# Replacements in a minibinder against a bS18 acetyltransferase

The target is the [ribosomal protein bS18]-alanine N-acetyltransferase of Gammaproteobacteria.

Target sequence: MYSGELALKFLPMQAADIDVVIKNERRAYSHPWTEGIFRDCLASGNECWMLKVADRVVGHAILSMGAGESHLLNICVNPEFQGQGFGERLLVHIVERAGVNHCSCVFLEVRASNLTAYKLYERQGFTEIGIRKNYYPGHMGAEDALVLVKELILE

Starting binder sequence: DEISFDEEARKFTFDADIDEKAIKKFADYLEENGFEVELIDRKEFILIRFYNKEGKKFQLYIPKNKYYLQ

The two are predicted to dock like this:
């Protein structure tokens, strides 16, 4: 769990940050987003955030909002910094951003096998509302996505 | 090619490759069964928002892009 002695900053992602974001993404995931996907997210008016500890980018997250709803498209913690509560800090920040923008909920997908992420979402008030069968690629074949939602208490 | 909905559990099951025809068919089915239905088509997703006769809200969020949380 995070000790709290280092300065934490949430900063909007900019094009110049994409190189470091991609390095973290590639280290964290077997099927990382491409550079093009990140650039498209920046260009499309999504909220693209970085979490920095001192001078280092420890994680990032992408939030899409529309029609009073929101969708957490991507959340990633640099593997060197995992297990220290930074995923929770990122998620709490994203939920706060959705609330400030008057969204009534936050949706996300998670691999059925990703128990660590699922437990984090559950602790943060997300509930499972569905299964999208064979959504995620995998080396051993496709994997189901669990669809989760957090309802927000507006204002 | 279809959406399964369990109202008591508030839970949906659907295929990754579900298309707009199947979504429309589901919306029509809901309307035939007394739900008020709203389809919201956005760049990143399709949202099916519907209400039963008691006014209880249900939402199904169908991403259009395969953004993987990896």
């Amino acid at each position: 769990m995070y000790s709290g002695e280092l300065a934490l900053k949430f900063l909007p992602m900019q094009a110049a940050d994409i190189d470091v974001v991609i390095k973290n993404e590639r280290r964290a995931y077997s099927h990382p987003w491409t550079e093009g996907i990140f650039r498209d997210c920046l260009a499309s008016g999504n909220e693209c955030w970085m979490l920095k500890v001192a001078d280092r980018v420890v994680g990032h997250a992408i939030l899409s909002m529309g029609a009073g709803e929101s969708h957490l498209l991507n959340i990633c913690v640099n593997p060197e910094f995992q297990g220290q509560g930074f995923g929770e800090r990122l998620l709490v920040h994203i939920v706060e951003r959705a609330g400030v923008n008057h969204c009534s909920c936050v949706f996300l997908e998670v691999r059925a096998s990703n128990l660590t992420a699922y437990k984090l979402y559950e602790r943060q008030g997300f509930t499972e509302i569905g299964i999208r069968k064979n959504y995620y690629p995998g080396h051993m074949g496709a994997e189901d996505a669990l669809v989760l939602v957090k309802e927000l208490i507006l204002e | 090619d279809e959406i399964s909905f369990d109202e008591e559990a508030r839970k949906f099951t659907f295929d990754a490759d579900i298309d707009e025809k199947a979504i429309k068919k589901f919306a029509d089915y809901l309307e035939e069964n007394g739900f008020e239905v709203e389809l919201i088509d956005r760049k990143e997703f399709i949202l099916i928002r519907f209400y039963n006769k008691e006014g209880k809200k249900f939402q199904l969020y169908i991403p259009k892009n395969k953004y993987y949380l990896q």

Every structure and effect described here comes from computational prediction, and none has been measured.

## 1. L69V/Q70N

At the binder's tip, L69 rests on target L73, while Q70 hydrogen-bonds to target E25 and lies against Y29 and W33. Does L69V/Q70N send binding up, send it down, or leave it flat?

Up, in the prediction, so this variant becomes the parent, the design on which further replacements are made. V69 moves onto target Y135 and Y136, and N70 bonds to both E25 and N74. The shorter side chains may fit this recess better, though neither can be credited alone.

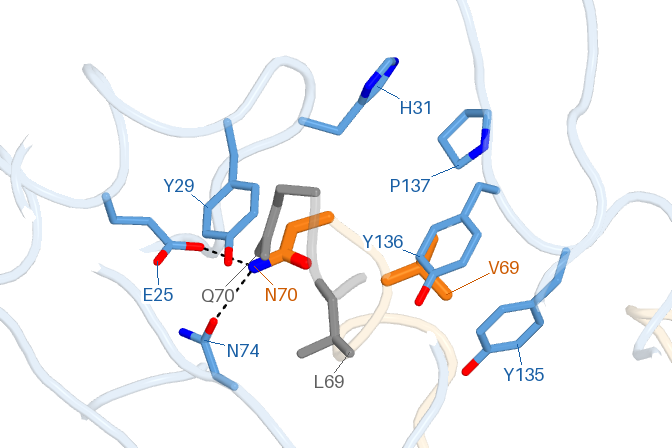
Q70N and L69V near target E25, N74, Y135 and Y136, with old side chains gray, new ones orange and target residues blue. Throughout, dashed lines are the polar contacts of just the one model drawn; the discussion ignores those that don't recur across predictions.

## 2. F45T/Y67I/V69A

Binder F45 grazes target G66 and A67 from a strand, while in the tail Y67 meets target I37 and V69 meets Y135 and Y136. Does F45T/Y67I/V69A affect binding?

It seems to: predicted binding weakens sharply, and the parent stays. The variant cannot be placed reliably on the target. All three side chains shrink, so lost hydrophobic surface is a plausible cause.

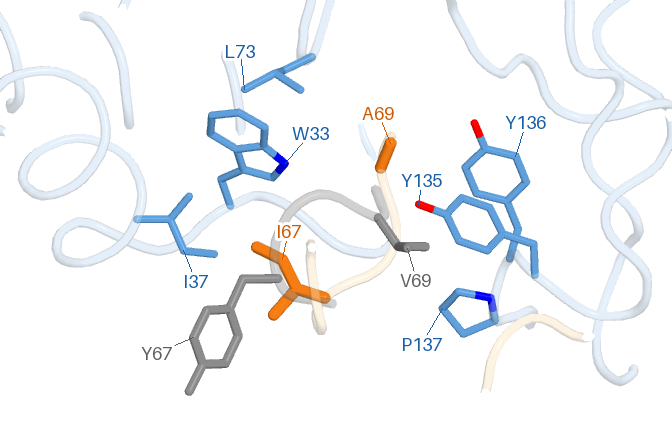
V69A and Y67I laid onto the parent's pose, near target W33, I37, Y135 and Y136.

## 3. D15Y/A16Q/V69W

Binder D15 skims target R132 and K133. Its loop neighbor A16 bonds to both through its backbone and touches Y135, as V69 does. Does D15Y/A16Q/V69W undermine what the parent does well?

Yes, the predicted loss is large, and the variant is dropped. No dependable pose emerges. Each replacement adds bulk, which may crowd the target's loop around Y135.

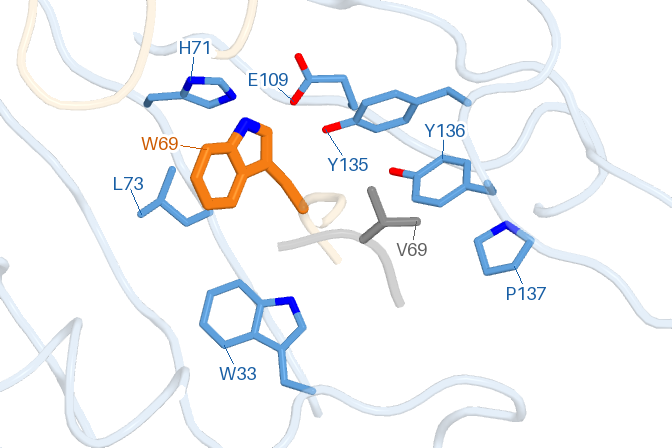
V69W among target W33, L73, E109, Y135 and Y136.

## 4. L47K

L47, on a binder strand, lies against target E69. With L47K, is binding tightened or loosened?

Loosened considerably, by the look of the prediction, so leucine stays. K47 still touches E69 and even forms a salt bridge with it, so the contacts do not explain the loss. Perhaps leucine's hydrophobic packing is worth more than another charge beside an acid that binder R49 pairs with from the start.

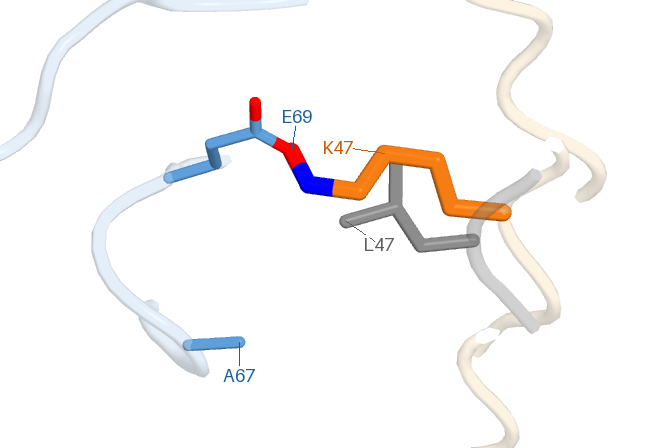
L47K beside target A67 and E69.

## 5. E44D/Y68E/N70Q

Binder loop residue E44 has no lasting target contact. Y68 touches target I37 and bonds to W33 through its backbone, and N70 bonds to E25 and N74. Is E44D/Y68E/N70Q likely to strengthen binding?

No, it is predicted to weaken it, and the parent stands. E68 keeps the backbone bond but shifts to target Y136 and P137, while Q70 adds bonds to the backbone of H31 and L73. A charge among these rings may be costly, although its effect is not isolated.

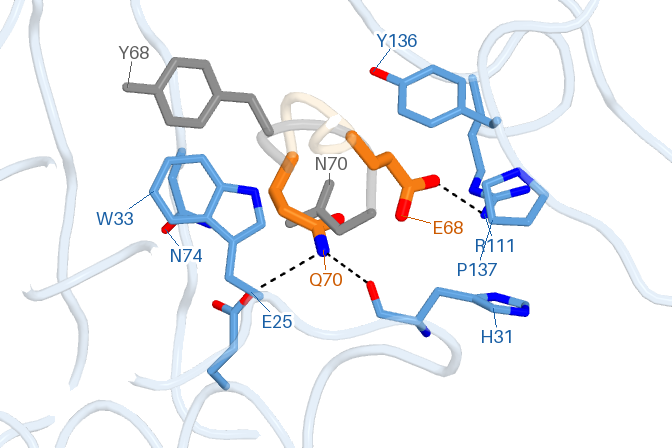
N70Q and Y68E near target E25, H31, W33 and Y136, with the parent laid onto the new pose.

## 6. F14L/L60A/N70F

Binder F14 pairs its strand backbone with target I131 and K133 and leans on R132. L60 makes no steady contact, and N70 bonds to target E25 and N74. How would you describe the impact of F14L/L60A/N70F?

Negative, most likely, and the variant is set aside. L14 preserves the strand pairing. F70 settles against target L72, L73, N74 and E109 without asparagine's hydrogen bonds, and binder Y68 loses its bond to W33. The tip may need a polar group, though the other replacements could contribute.

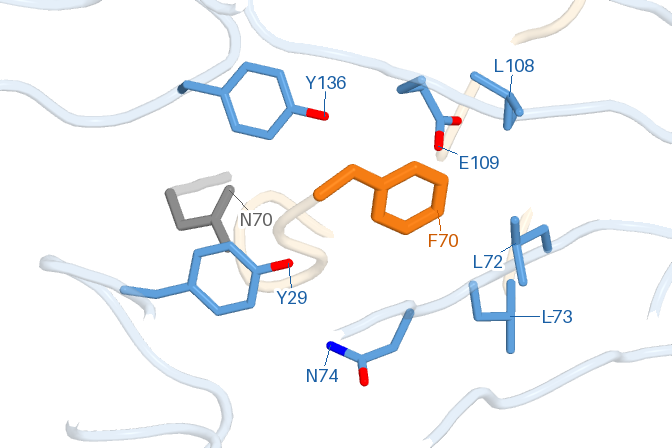
N70F near target L72, L73, N74 and E109, with the parent laid onto the new pose.

## 7. R10K/E44P

Binder strand residue R10 only brushes target I129, and E44 has no regular partner. Is binding up, down or flat with R10K/E44P?

Down, as modelled, so neither is kept. K10 and P44 hardly reach the target, yet the distant binder N70 loses its bond to target N74. Proline might distort its loop, but the local contacts offer no clear explanation.

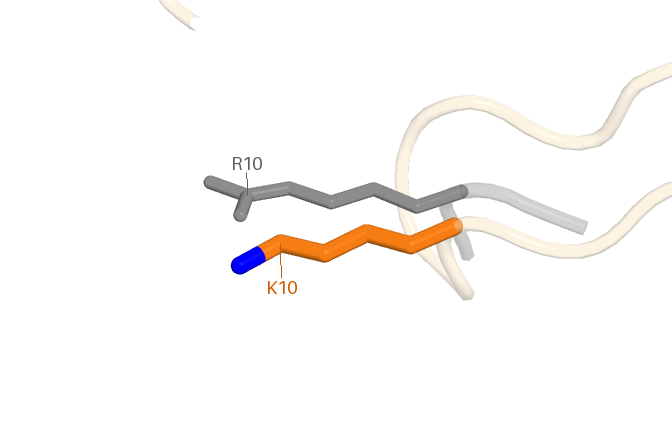
R10K, with no target residue close enough to be drawn.

## 8. Y68F

Binder Y68 sits against target I37, its backbone bonded to W33. Does Y68F change how well the binder holds on?

It seems to: computed binding weakens, and tyrosine stays. F68 keeps the backbone bond and lies against target H31, Y135, Y136 and P137. Binder V69 trades Y136 for L73 and a backbone bond to Y135, and N70 loses its bond to N74. Removing the hydroxyl may reseat the tail less favorably.

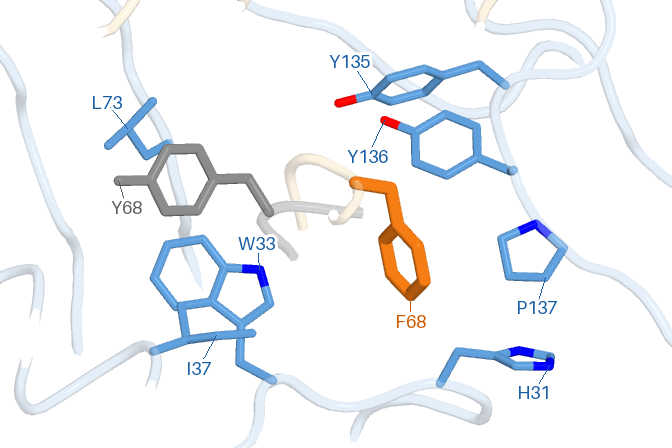
Y68F among target H31, W33, I37, Y135 and P137.

## 9. Y61R

From a binder strand, Y61 lies across target H71 and F107. Does Y61R undermine the parent's hold?

No, it builds on it with a large predicted gain, and this variant is the new parent. R61 retains both contacts, reaches target S70 and hydrogen-bonds to S64. Arginine probably suits this spot because its long stem covers the rings while its charged end finds polar partners near the acidic E69.

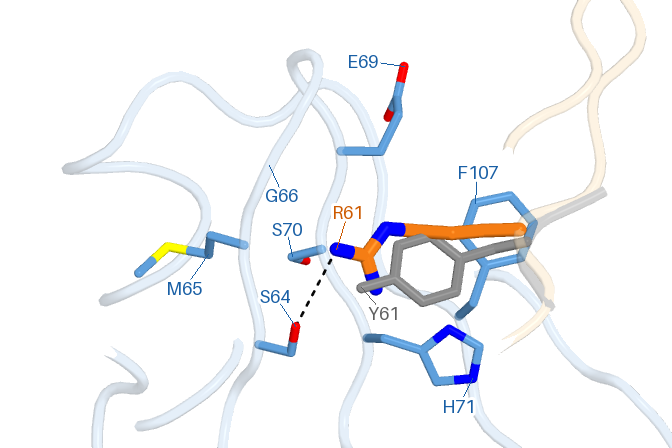
Y61R beside target S64, E69, S70, H71 and F107.

## 10. Y68P

In this parent, binder Y68 nestles against target W33, I37 and L73 and keeps its backbone bond to W33. Does Y68P tighten or loosen binding?

It loosens it greatly in the prediction, and is not kept. P68 holds the backbone bond but none of the packing, which probably outweighs a new bond from binder Y67 to target D40.

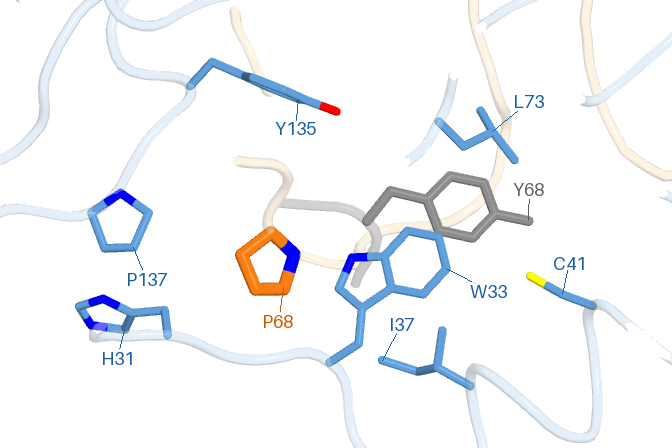
Y68P near target W33, I37 and L73.

## 11. F12W/E44L/L47P

Binder F12 pairs its backbone with target I129 and I131, E44 skims target S44, and L47 rests on target E69. Is F12W/E44L/L47P likely to strengthen binding?

No, it is expected to weaken it severely, so the parent remains. W12 adds packing on target I129, G130 and V147, and L44 reaches S64, M65, G66 and S70. However, P47 leaves E69 and the whole binder shifts. Proline lacks the backbone NH that a sheet uses, making it a likely but unproven culprit.

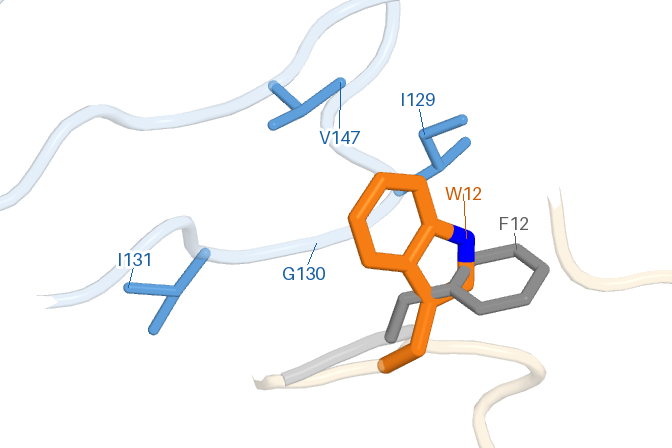
F12W beside target I129, G130, I131 and V147.

## 12. A22S/Y68P/N70Q

Binder A22, in a helix, has no steady contact. Y68 touches target W33, I37 and L73, and N70 bonds to E25 and N74 beside Y29 and W33. What impact does A22S/Y68P/N70Q have?

Negligible, according to the prediction, and the parent is retained. S22 stays clear of the target, and P68 now meets Y135 and Y136. Q70 keeps the E25 bond and adds bonds to Y29, H31 and L73. Since Y68P alone fares so poorly, glutamine may be compensating, though A22S is also present.

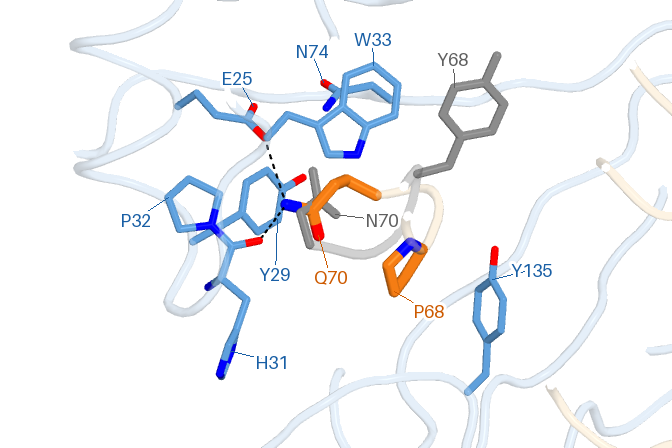
N70Q and Y68P near target E25, Y29, H31, W33 and Y135, with the parent laid onto the new pose.

## 13. R10M/R61I/Y68Q

Binder R10 grazes target I129, R61 bonds to S64 while covering S70, H71 and F107, and Y68 touches W33, I37 and L73. Up, down or flat for R10M/R61I/Y68Q?

Far down, in the prediction, and nothing carries forward. M10 remains peripheral. I61 keeps target H71 and F107 but loses S64 and S70, and Q68 packs only on I37. Giving up both arginine's polar reach and tyrosine's ring probably accounts for the fall.

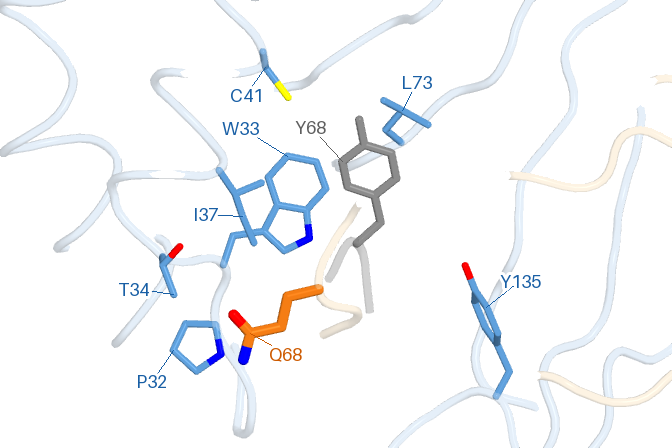
Y68Q near target W33, I37 and L73.

## 14. A16P

Binder A16 bonds through its backbone to target R132 and K133 and touches Y135. Does A16P affect binding?

It doesn't appear to in the prediction, so the parent is unchanged. P16 keeps the R132 bond and lies along target K133, N134 and Y135. Having no backbone NH, it gives up the K133 bond, and the extra packing may just offset that.

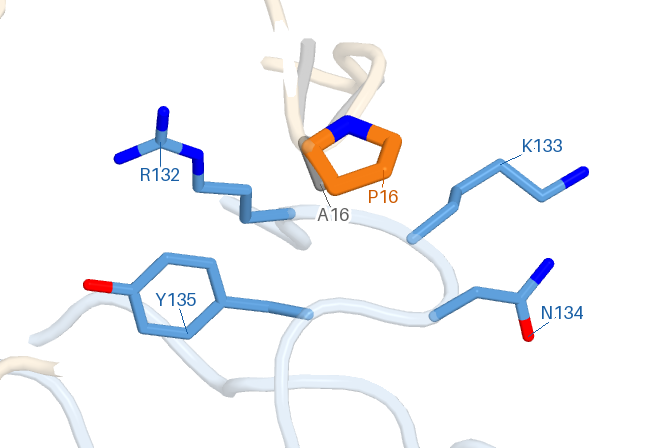
A16P beside target R132, K133, N134 and Y135.

## 15. L60Y

Binder strand residue L60 lightly touches target F107, I129 and V147. Does L60Y undermine the parent?

Yes, predicted binding falls, and leucine stays. Y60 presses on target F107, R132 and V147 and bonds to E109. Meanwhile, binder F14 loses its packing on I131 and V147, and A16 loses its bond to R132. The larger ring seems to displace useful neighboring contacts.

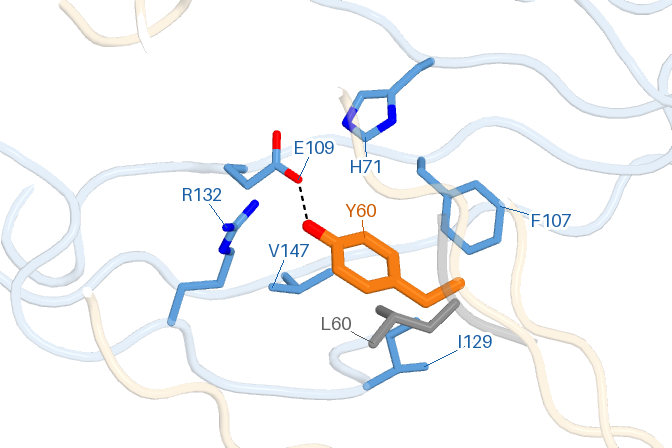
L60Y among target F107, E109, R132 and V147.

## 16. A16P/Q59K/N70Q

Binder A16 bonds to target R132 and K133, strand residue Q59 bonds to E69 and touches F107, and N70 bonds to E25 and N74. With A16P/Q59K/N70Q, is binding tightened or loosened?

Tightened, by the look of the prediction, and all three replacements enter the new parent. P16 again lines target K133 to Y135. K59 lies on C105 and F107 and forms a salt bridge with E151. Q70 bonds to E25, Y29, H31, L73 and I75. Binder R61 also trades target S64 for the G66 backbone. As A16P alone is neutral, the gain may come from K59, Q70 or the combination.

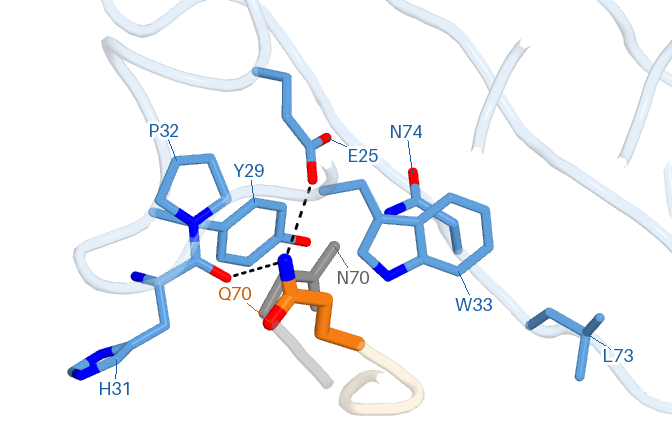
N70Q near target E25, Y29, H31, W33 and L73, with the earlier parent laid onto the new pose.

## 17. D15S

Binder D15 makes only glancing contact with target R132 and K133. Is D15S likely to strengthen binding?

No, it is predicted to be neutral, and aspartate stays. S15 touches the same residues just as lightly, suggesting that the negative charge contributes little.

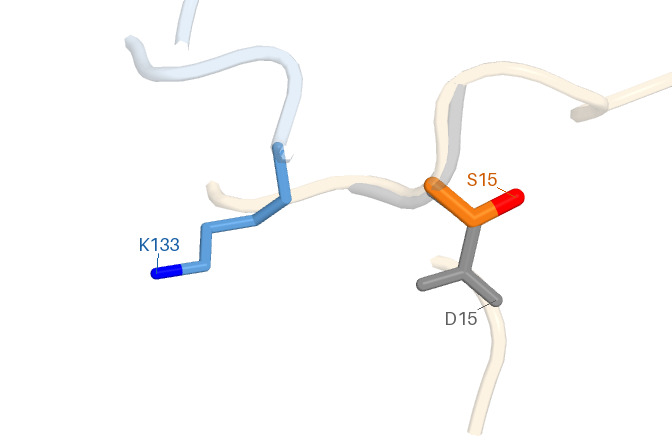
D15S beside target K133.

## 18. R49V/K59Y

On the binder's sheet, R49 forms a salt bridge with target E69 and bonds to the A67 backbone, while K59 pairs with E151 and touches C105 and F107. How would you describe the impact of R49V/K59Y?

Strongly negative in the prediction, so the parent holds. V49 loses steady contact with the target. Y59 packs on F107, V149 and E151 and hydrogen-bonds to E151. Both salt bridges are gone, which probably drives the loss, though their shares cannot be separated.

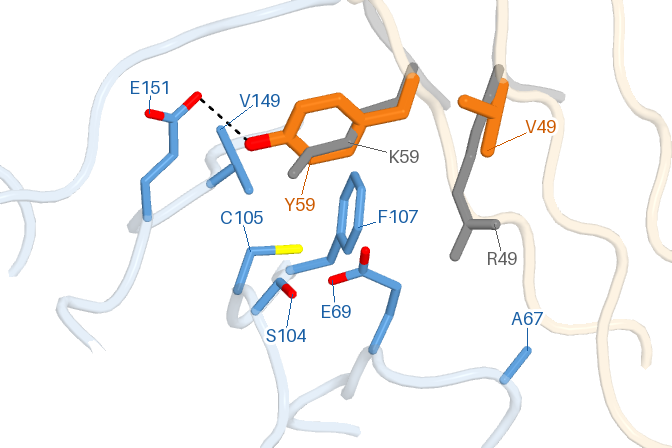
K59Y and R49V near target A67, E69, F107, V149 and E151.

## The resulting design

The best design is variant 16, which differs from the start by A16P/Q59K/Y61R/L69V, with position 70 back to glutamine. Its interface is confidently modelled, and it is predicted to bind far better than the starting binder.

Final binder sequence: DEISFDEEARKFTFDPDIDEKAIKKFADYLEENGFEVELIDRKEFILIRFYNKEGKKFKLRIPKNKYYVQ

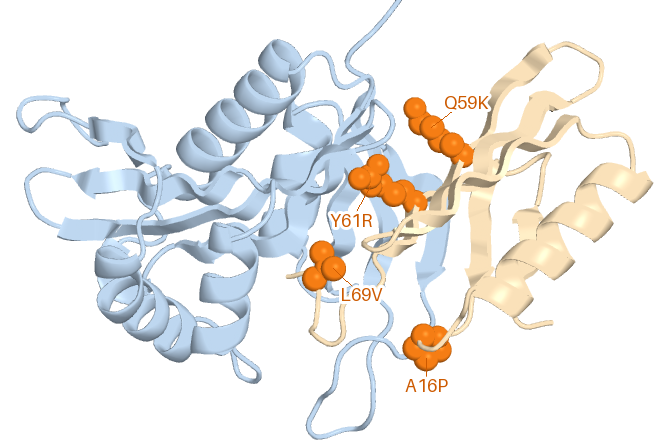
The final complex, with the target pale blue, the binder pale orange and side chains that differ from the start shown as orange spheres.

## What does this target want from a binder?

The predictions favor a binder strand, at F12 and F14, whose backbone pairs with target I129, I131 and K133. Alanine or proline can follow at binder position 16, and position 15 accepts aspartate or serine.

On the binder's sheet, they favor long, positive side chains: R49 and R61 toward target E69, and K59 toward E151, with K59 and R61 also covering F107. Arginine at 61 is the clearest single gain. Leucine is preferred at binder positions 47 and 60.

In the binder's tail, they favor Y67 against target W33 and I37, Y68 between W33 and the Y135 to P137 loop, and a compact valine at 69. Position 70 does best with an amide that bonds to target E25.

The predictions argue against lysine at binder position 47, tyrosine at 60, and phenylalanine or an uncompensated proline at 68. Combined replacements also caution against proline within the sheet, removing the positive charges, and alanine or tryptophan at 69. A new contact can accompany weaker predicted binding, so weigh it against what it displaces.